Nanobody variants against antitoxin HigA

The target is antitoxin HigA from Haemophilus influenzae.

Target sequence: MEKLEFISLENLKQDLIAQDPTFETRLVVHKQQQAIVQQLKADRLAKQLTQQDIANLTGIKTQNISRLERGMVIPKADTLIRYAQALGGTFQYVPA

Starting nanobody, numbered sequentially along the chain: EVQLVESGGGLVQAGGSLRLSCVASGIISSLNAMAWYRQPPGNERDWVATILGDNLNYADSVKGRFTVSRDNAKNTLYLQMNSLEPEDTATYYCWDAARSIWGQGTLVTVSS

All structures here are computed, and the effect of each replacement is inferred from a prediction of the interface rather than measured.

1. Leu52→Val/Ala98→Tyr comes out behind the starting nanobody in the prediction. The variant shortens a hydrophobic side chain in CDR2 and adds a large aromatic ring to CDR3. Neither it nor the starting design settles into a reliable position on HigA, so contacts cannot explain the difference. The starting design remains the parent, the sequence on which the next variant is built.

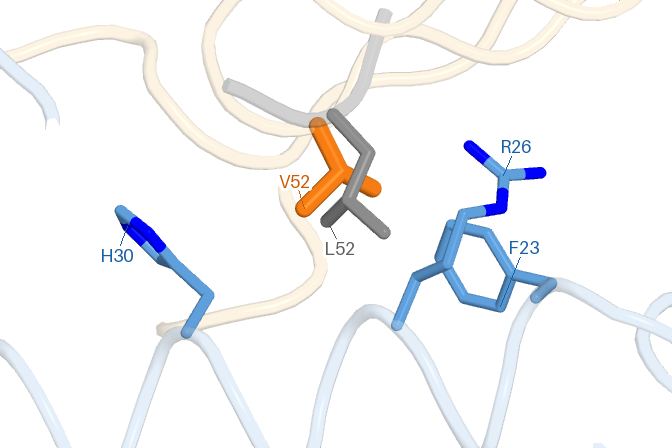
Leu52→Val near target Phe23, Arg26 and His30, with the old binder laid onto the new pose, the old side chain in gray, the new one in orange and target residues in blue. Each close-up shows one of several predicted models, with close polar atoms joined by dashes; the discussion ignores those that don't recur across predictions.

2. Leu52→Tyr/Asn55→Asp is predicted to be harmful. Both replacements are in CDR2, where one exchanges an aliphatic side chain for a phenol and the other turns a neutral amide into a negative charge. The placement on the target is uncertain before and after, and neither replacement can be singled out as the cause.

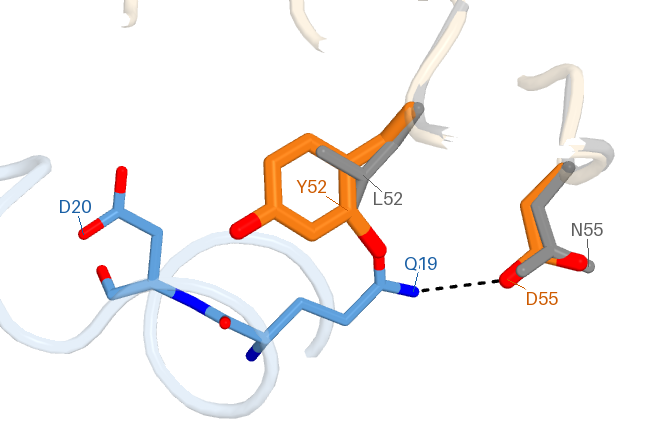
Leu52→Tyr/Asn55→Asp near target Gln19 and Asp20, with the old binder superimposed on the new pose.

3. With Ala33→Met/Asn57→Leu, predicted affinity falls. The methionine in CDR1 and the leucine in CDR2 both add hydrophobic surface to the binder's loops. Such surface generally pays only when it meets a complementary patch, and the model still finds no dependable way to dock the nanobody.

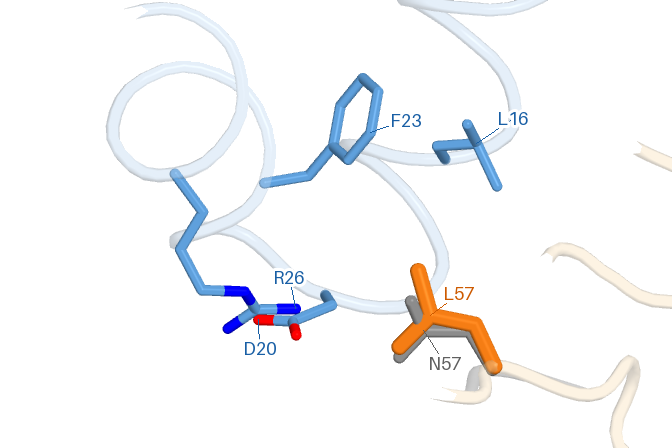
Asn57→Leu near target Leu16, Asp20, Phe23 and Arg26, with the old binder laid onto the new pose.

4. Ala97→Met, alone in CDR3, is expected to hurt. A methyl group gives way to a long, flexible thioether side chain. The complex stays poorly defined, leaving no trustworthy contacts to compare, and the starting design is still the parent.

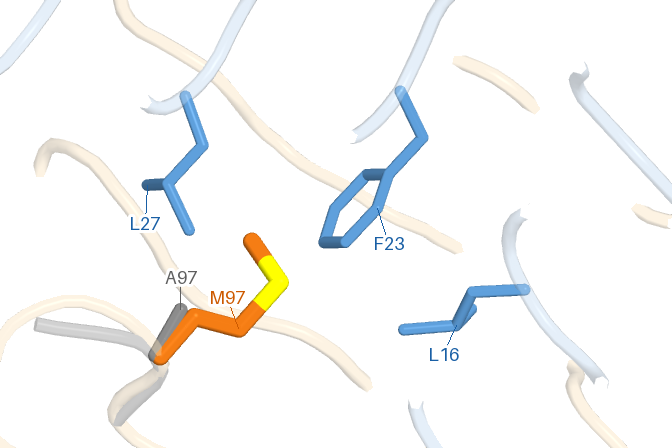
Ala97→Met near target Leu16, Phe23 and Leu27, with the old binder overlaid on the new pose.

5. Leu31→Ile/Thr50→Ser is predicted to be helpful, and the nanobody now takes up a well-defined position. In CDR2, Ser50 hydrogen-bonds to the backbone of target Asn56 and rests against target Leu57, both in a helix. Ile31, in CDR1, makes no consistent contact with HigA. Serine keeps the hydroxyl of threonine without its methyl branch, which may let this face of the binder approach the helix more closely. The contacts therefore point to position 50, although an indirect contribution from Ile31 cannot be excluded. Both replacements are carried forward in the new parent.

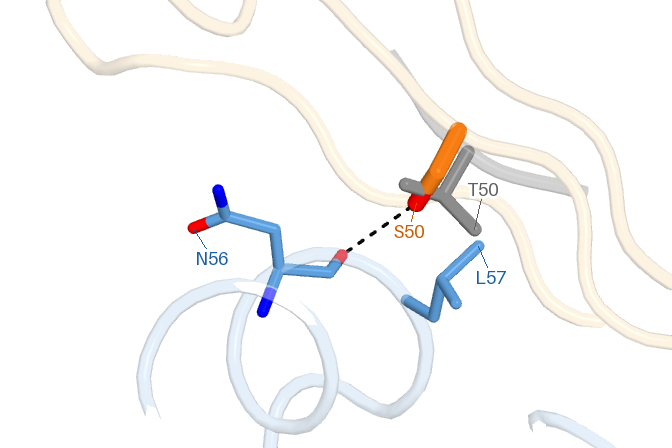
Thr50→Ser with target Asn56 and Leu57.

6. Predicted affinity rises with Ser100→Asn. The parent's serine, in CDR3, only grazes target Lys47. Asparagine forms a hydrogen bond to the backbone of that lysine and also lies against target Leu49, in the adjoining loop. The longer amide side chain probably spans a gap that the hydroxyl cannot. This variant becomes the parent.

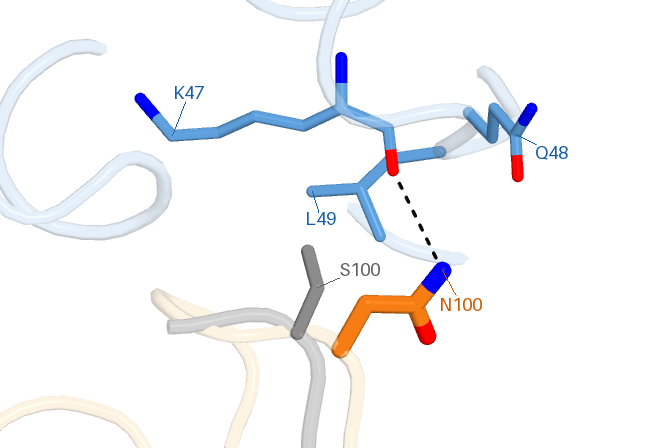
Ser100→Asn with target Lys47, Gln48 and Leu49.

7. Ala97→Met, now made on the current parent, is predicted to bind far worse. The alanine sits against target Leu57, and with methionine in its place the nanobody no longer has a reliable pose. The likely reason is that the space around the alanine methyl is too tight for a long side chain, even one whose hydrophobic character suits a neighboring leucine. The parent keeps Ala97.

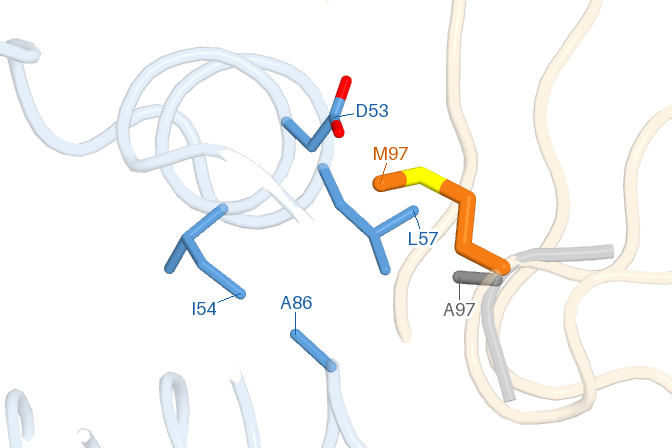
Ala97→Met with target Asp53, Ile54, Leu57 and Ala86.

8. Ser50→Arg comes out far behind in the prediction. The replacement removes the hydroxyl that bonds to the backbone of target Asn56 and puts a long, charged group where serine fits against target Leu57. The docking becomes uncertain. Since nothing else changes, this variant shows that the prediction is sensitive to binder position 50, plausibly because there is little room between it and the helix.

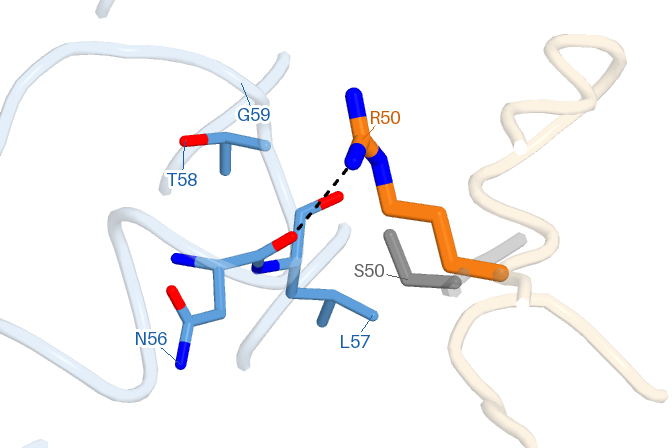
Ser50→Arg with target Asn56, Leu57, Thr58 and Gly59.

9. Ala97→Asn is expected to hurt badly. The asparagine keeps the contact with target Leu57 and gains a hydrogen bond to the backbone of target Ala86, but farther along CDR3, binder Asn100 loses its packing against target Leu49. One reading is that the loop shifts to accommodate the larger residue, and that this costs more than the bond returns. A new hydrogen bond has to be weighed against what changes elsewhere. The replacement is not kept.

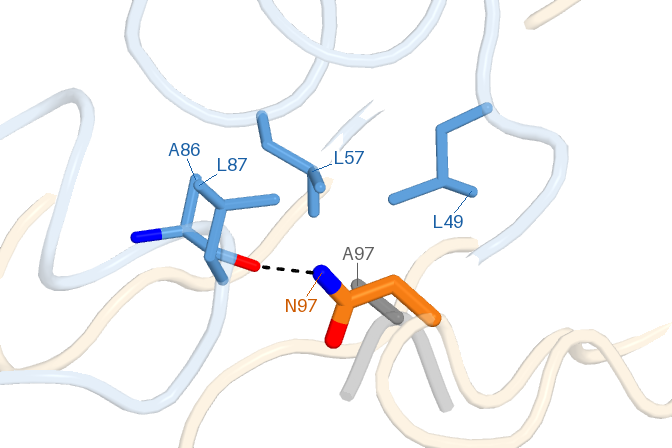
Ala97→Asn with target Leu49, Leu57, Ala86 and Leu87.

10. The variant Ala33→Pro/Ala97→Gly is predicted to bind worse than the parent. In CDR1, proline touches target Ala86 as alanine does. In CDR3, glycine gives up the packing against target Leu57 and only skims that residue and target Leu49 and Ala86. Removing the side chain may leave a small void or loosen the loop, while proline could strain the backbone despite keeping its contact. The two effects cannot be separated here.

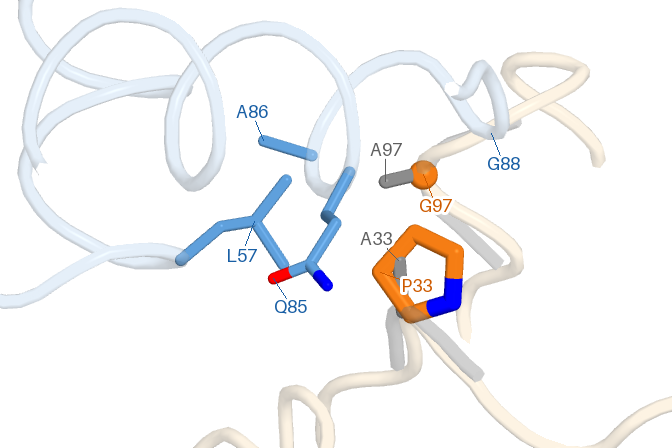
Ala33→Pro/Ala97→Gly with target Leu57, Gln85, Ala86 and Gly88.

11. With Asn57→Asp/Ala97→Phe, predicted affinity falls sharply. In the parent, binder Asn57 in CDR2 hydrogen-bonds to the backbone of target Leu57, the same residue that binder Ala97 lies against. The variant cannot be placed with confidence. A phenyl ring at position 97 probably crowds the interface, in line with the methionine and asparagine results. Aspartate may add to the loss, since its side chain cannot donate a hydrogen bond to a backbone carbonyl.

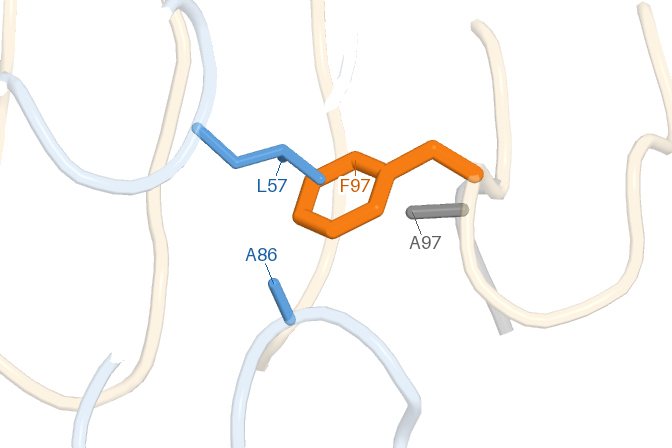
Ala97→Phe with target Leu57 and Ala86, the variant laid onto the parent's pose.

12. Ser50→Ile/Leu52→Val is predicted to be very harmful. The parent's Leu52 covers a broad patch made of target Leu57 and Thr58 on one helical stretch and Arg82, Gln85 and Ala86 on another, and valine may be too short to bridge them. Isoleucine at position 50 removes the hydroxyl that bonds to target Asn56 and introduces a branch close to the backbone. No dependable pose remains, and either CDR2 replacement could be responsible.

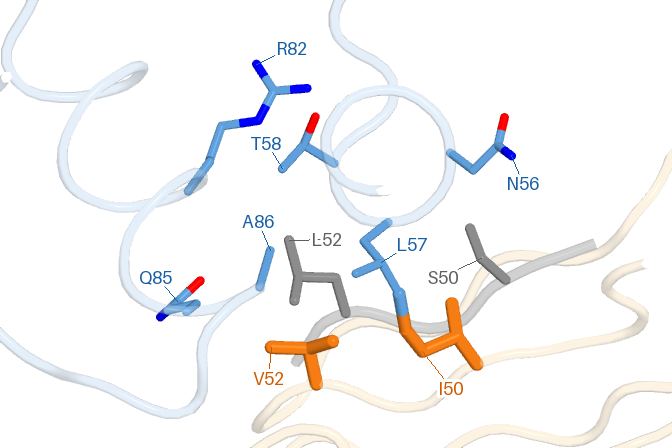
Ser50→Ile/Leu52→Val with target Asn56, Leu57, Thr58, Arg82, Gln85 and Ala86.

13. Asn57→Gln/Trp95→Glu ends up far behind the parent in the prediction. Trp95, in CDR3, spreads its indole ring over target Leu49, Asp53 and Leu57. Glutamate offers much less nonpolar surface and would bring a negative charge close to that aspartate, a plausible reason why the modelled complex loses its definition. Glutamine at binder position 57 keeps an amide but sets it one carbon farther out, and its share of the loss is unknown.

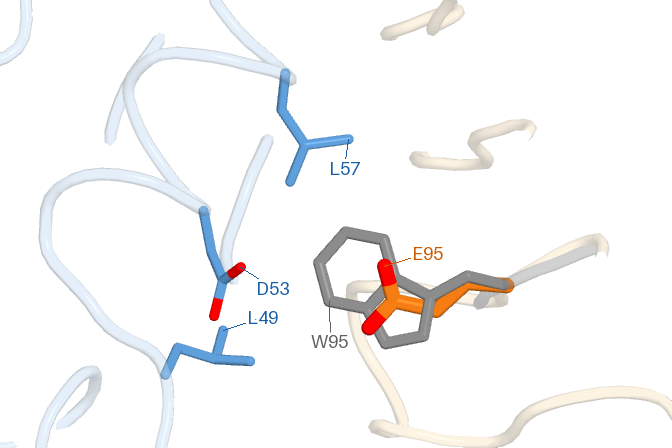
Trp95→Glu with target Leu49, Asp53 and Leu57, the variant superimposed on the parent's pose.

14. Ile51→Val/Leu52→Trp is expected to hurt a great deal. Within CDR2, Ile51 has only a glancing contact with target Leu57, whereas Leu52 is closely engaged with the helices. The variant has no settled position on HigA. Tryptophan may be too large for the space that leucine fills, although trimming Ile51 could also disturb the support for the loop. The parent is still variant 6.

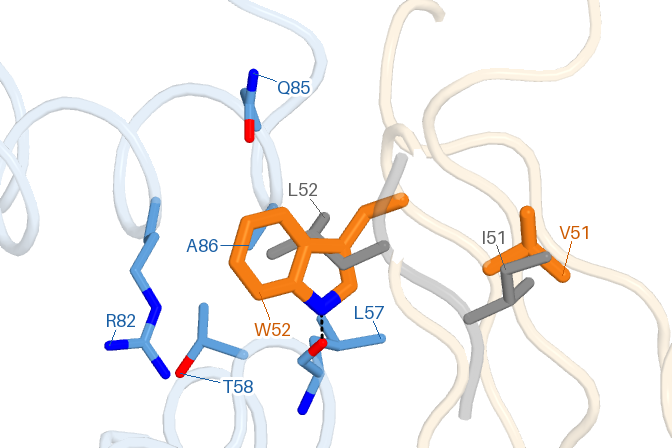
Ile51→Val/Leu52→Trp with target Leu57, Thr58, Arg82, Gln85 and Ala86.

15. Asn57→Arg/Ala97→Ser is predicted to bind far better. At binder position 57, the hydrogen bond to the backbone of target Leu57 gives way to bonds with the backbone of target Ala55 and Asn56, and the arginine also lies along target Gly59. Its long reach and positively charged hydrogen-bond donors should suit the carbonyls exposed where a helix ends. Ser97 trades alanine's packing against target Leu57 for a hydrogen bond to the backbone of target Ala86. Asparagine reaches the same partner in variant 9, but with the smaller serine, binder Asn100 stays against target Leu49. The gain cannot be divided between the replacements, and both pass into the new parent.

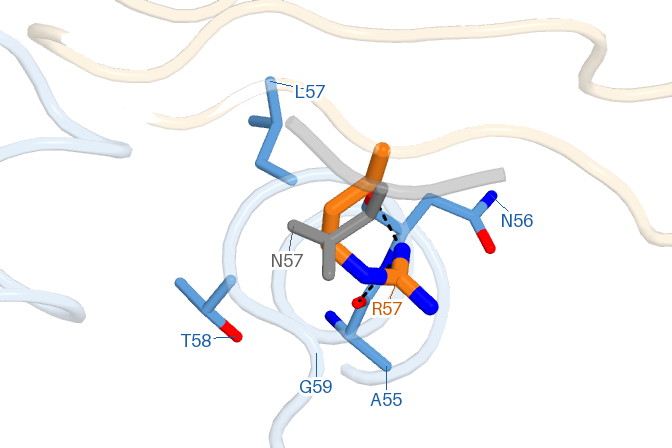
Asn57→Arg with target Ala55, Asn56, Leu57, Thr58 and Gly59.

16. Ser50→Thr/Ser97→Val makes predicted affinity fall steeply. In the parent, these serines bond to the backbone of target Asn56 and Ala86, respectively, while the variant has no reliable docking. Both new side chains branch at the beta carbon, and valine also lacks a hydroxyl. Crowding is a reasonable inference, and it agrees with the uncertain poses of all the earlier designs carrying Thr50, though neither replacement is isolated here. Both serines stay.

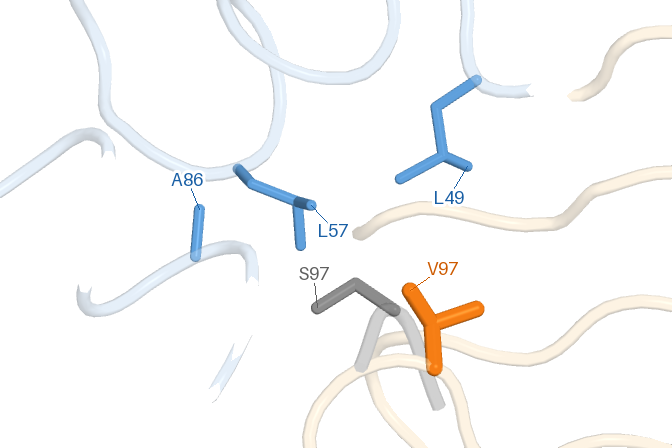
Ser97→Val with target Leu49, Leu57 and Ala86.

The best design overall is variant 15, which carries Leu31→Ile/Thr50→Ser/Asn57→Arg/Ala97→Ser/Ser100→Asn. It is predicted to bind far better than the starting nanobody, and its interface is modelled with confidence.

Final sequence: EVQLVESGGGLVQAGGSLRLSCVASGIISSINAMAWYRQPPGNERDWVASILGDNLRYADSVKGRFTVSRDNAKNTLYLQMNSLEPEDTATYYCWDSARNIWGQGTLVTVSS

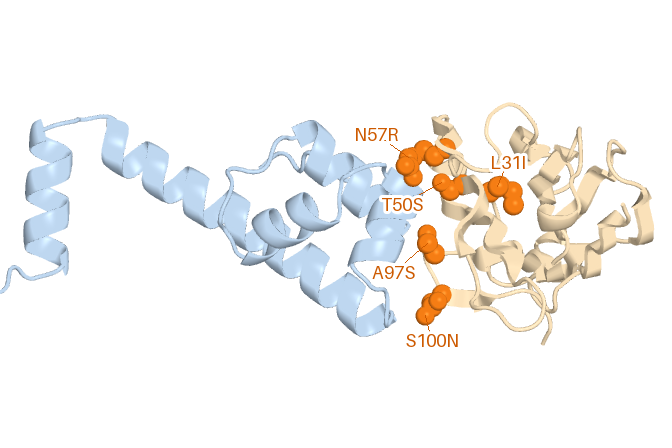
The whole final complex, with HigA in pale blue, the nanobody in pale orange and the side chains that differ from the start as orange spheres.

The predictions favor a binder that covers the nonpolar surface around HigA Leu49, Leu57 and Ala86 and hydrogen-bonds to the nearby backbone. The packing comes from a medium-sized aliphatic residue at binder position 52, where leucine bridges the helices, and a broad aromatic one at position 95, where tryptophan lies over target Leu49, Asp53 and Leu57. Binder Ala33 adds a contact with target Ala86. The framework takes part too, with Tyr37 hydrogen-bonding to target Asn56 and Trp47 resting against it, although no variant tests either.

The favored polar side chains appear matched in length to their distance from the target backbone. Serine suits the close approaches, at binder position 50 to target Asn56 and at position 97 to target Ala86. Asparagine at position 100 reaches target Lys47, and arginine at position 57 reaches target Ala55 and Asn56. Of these, only Asn100 shows its predicted benefit as a single replacement. Binder Ile31 accompanies Ser50 and has no evident role at the interface.

The predictions disfavor bulky or beta-branched side chains at binder positions 50 and 97, even when a larger residue offers a new hydrogen bond. On the weaker evidence of paired replacements, they also argue against glycine at position 97, against shrinking or enlarging Leu52, and against an acidic residue at binder position 57 or 95.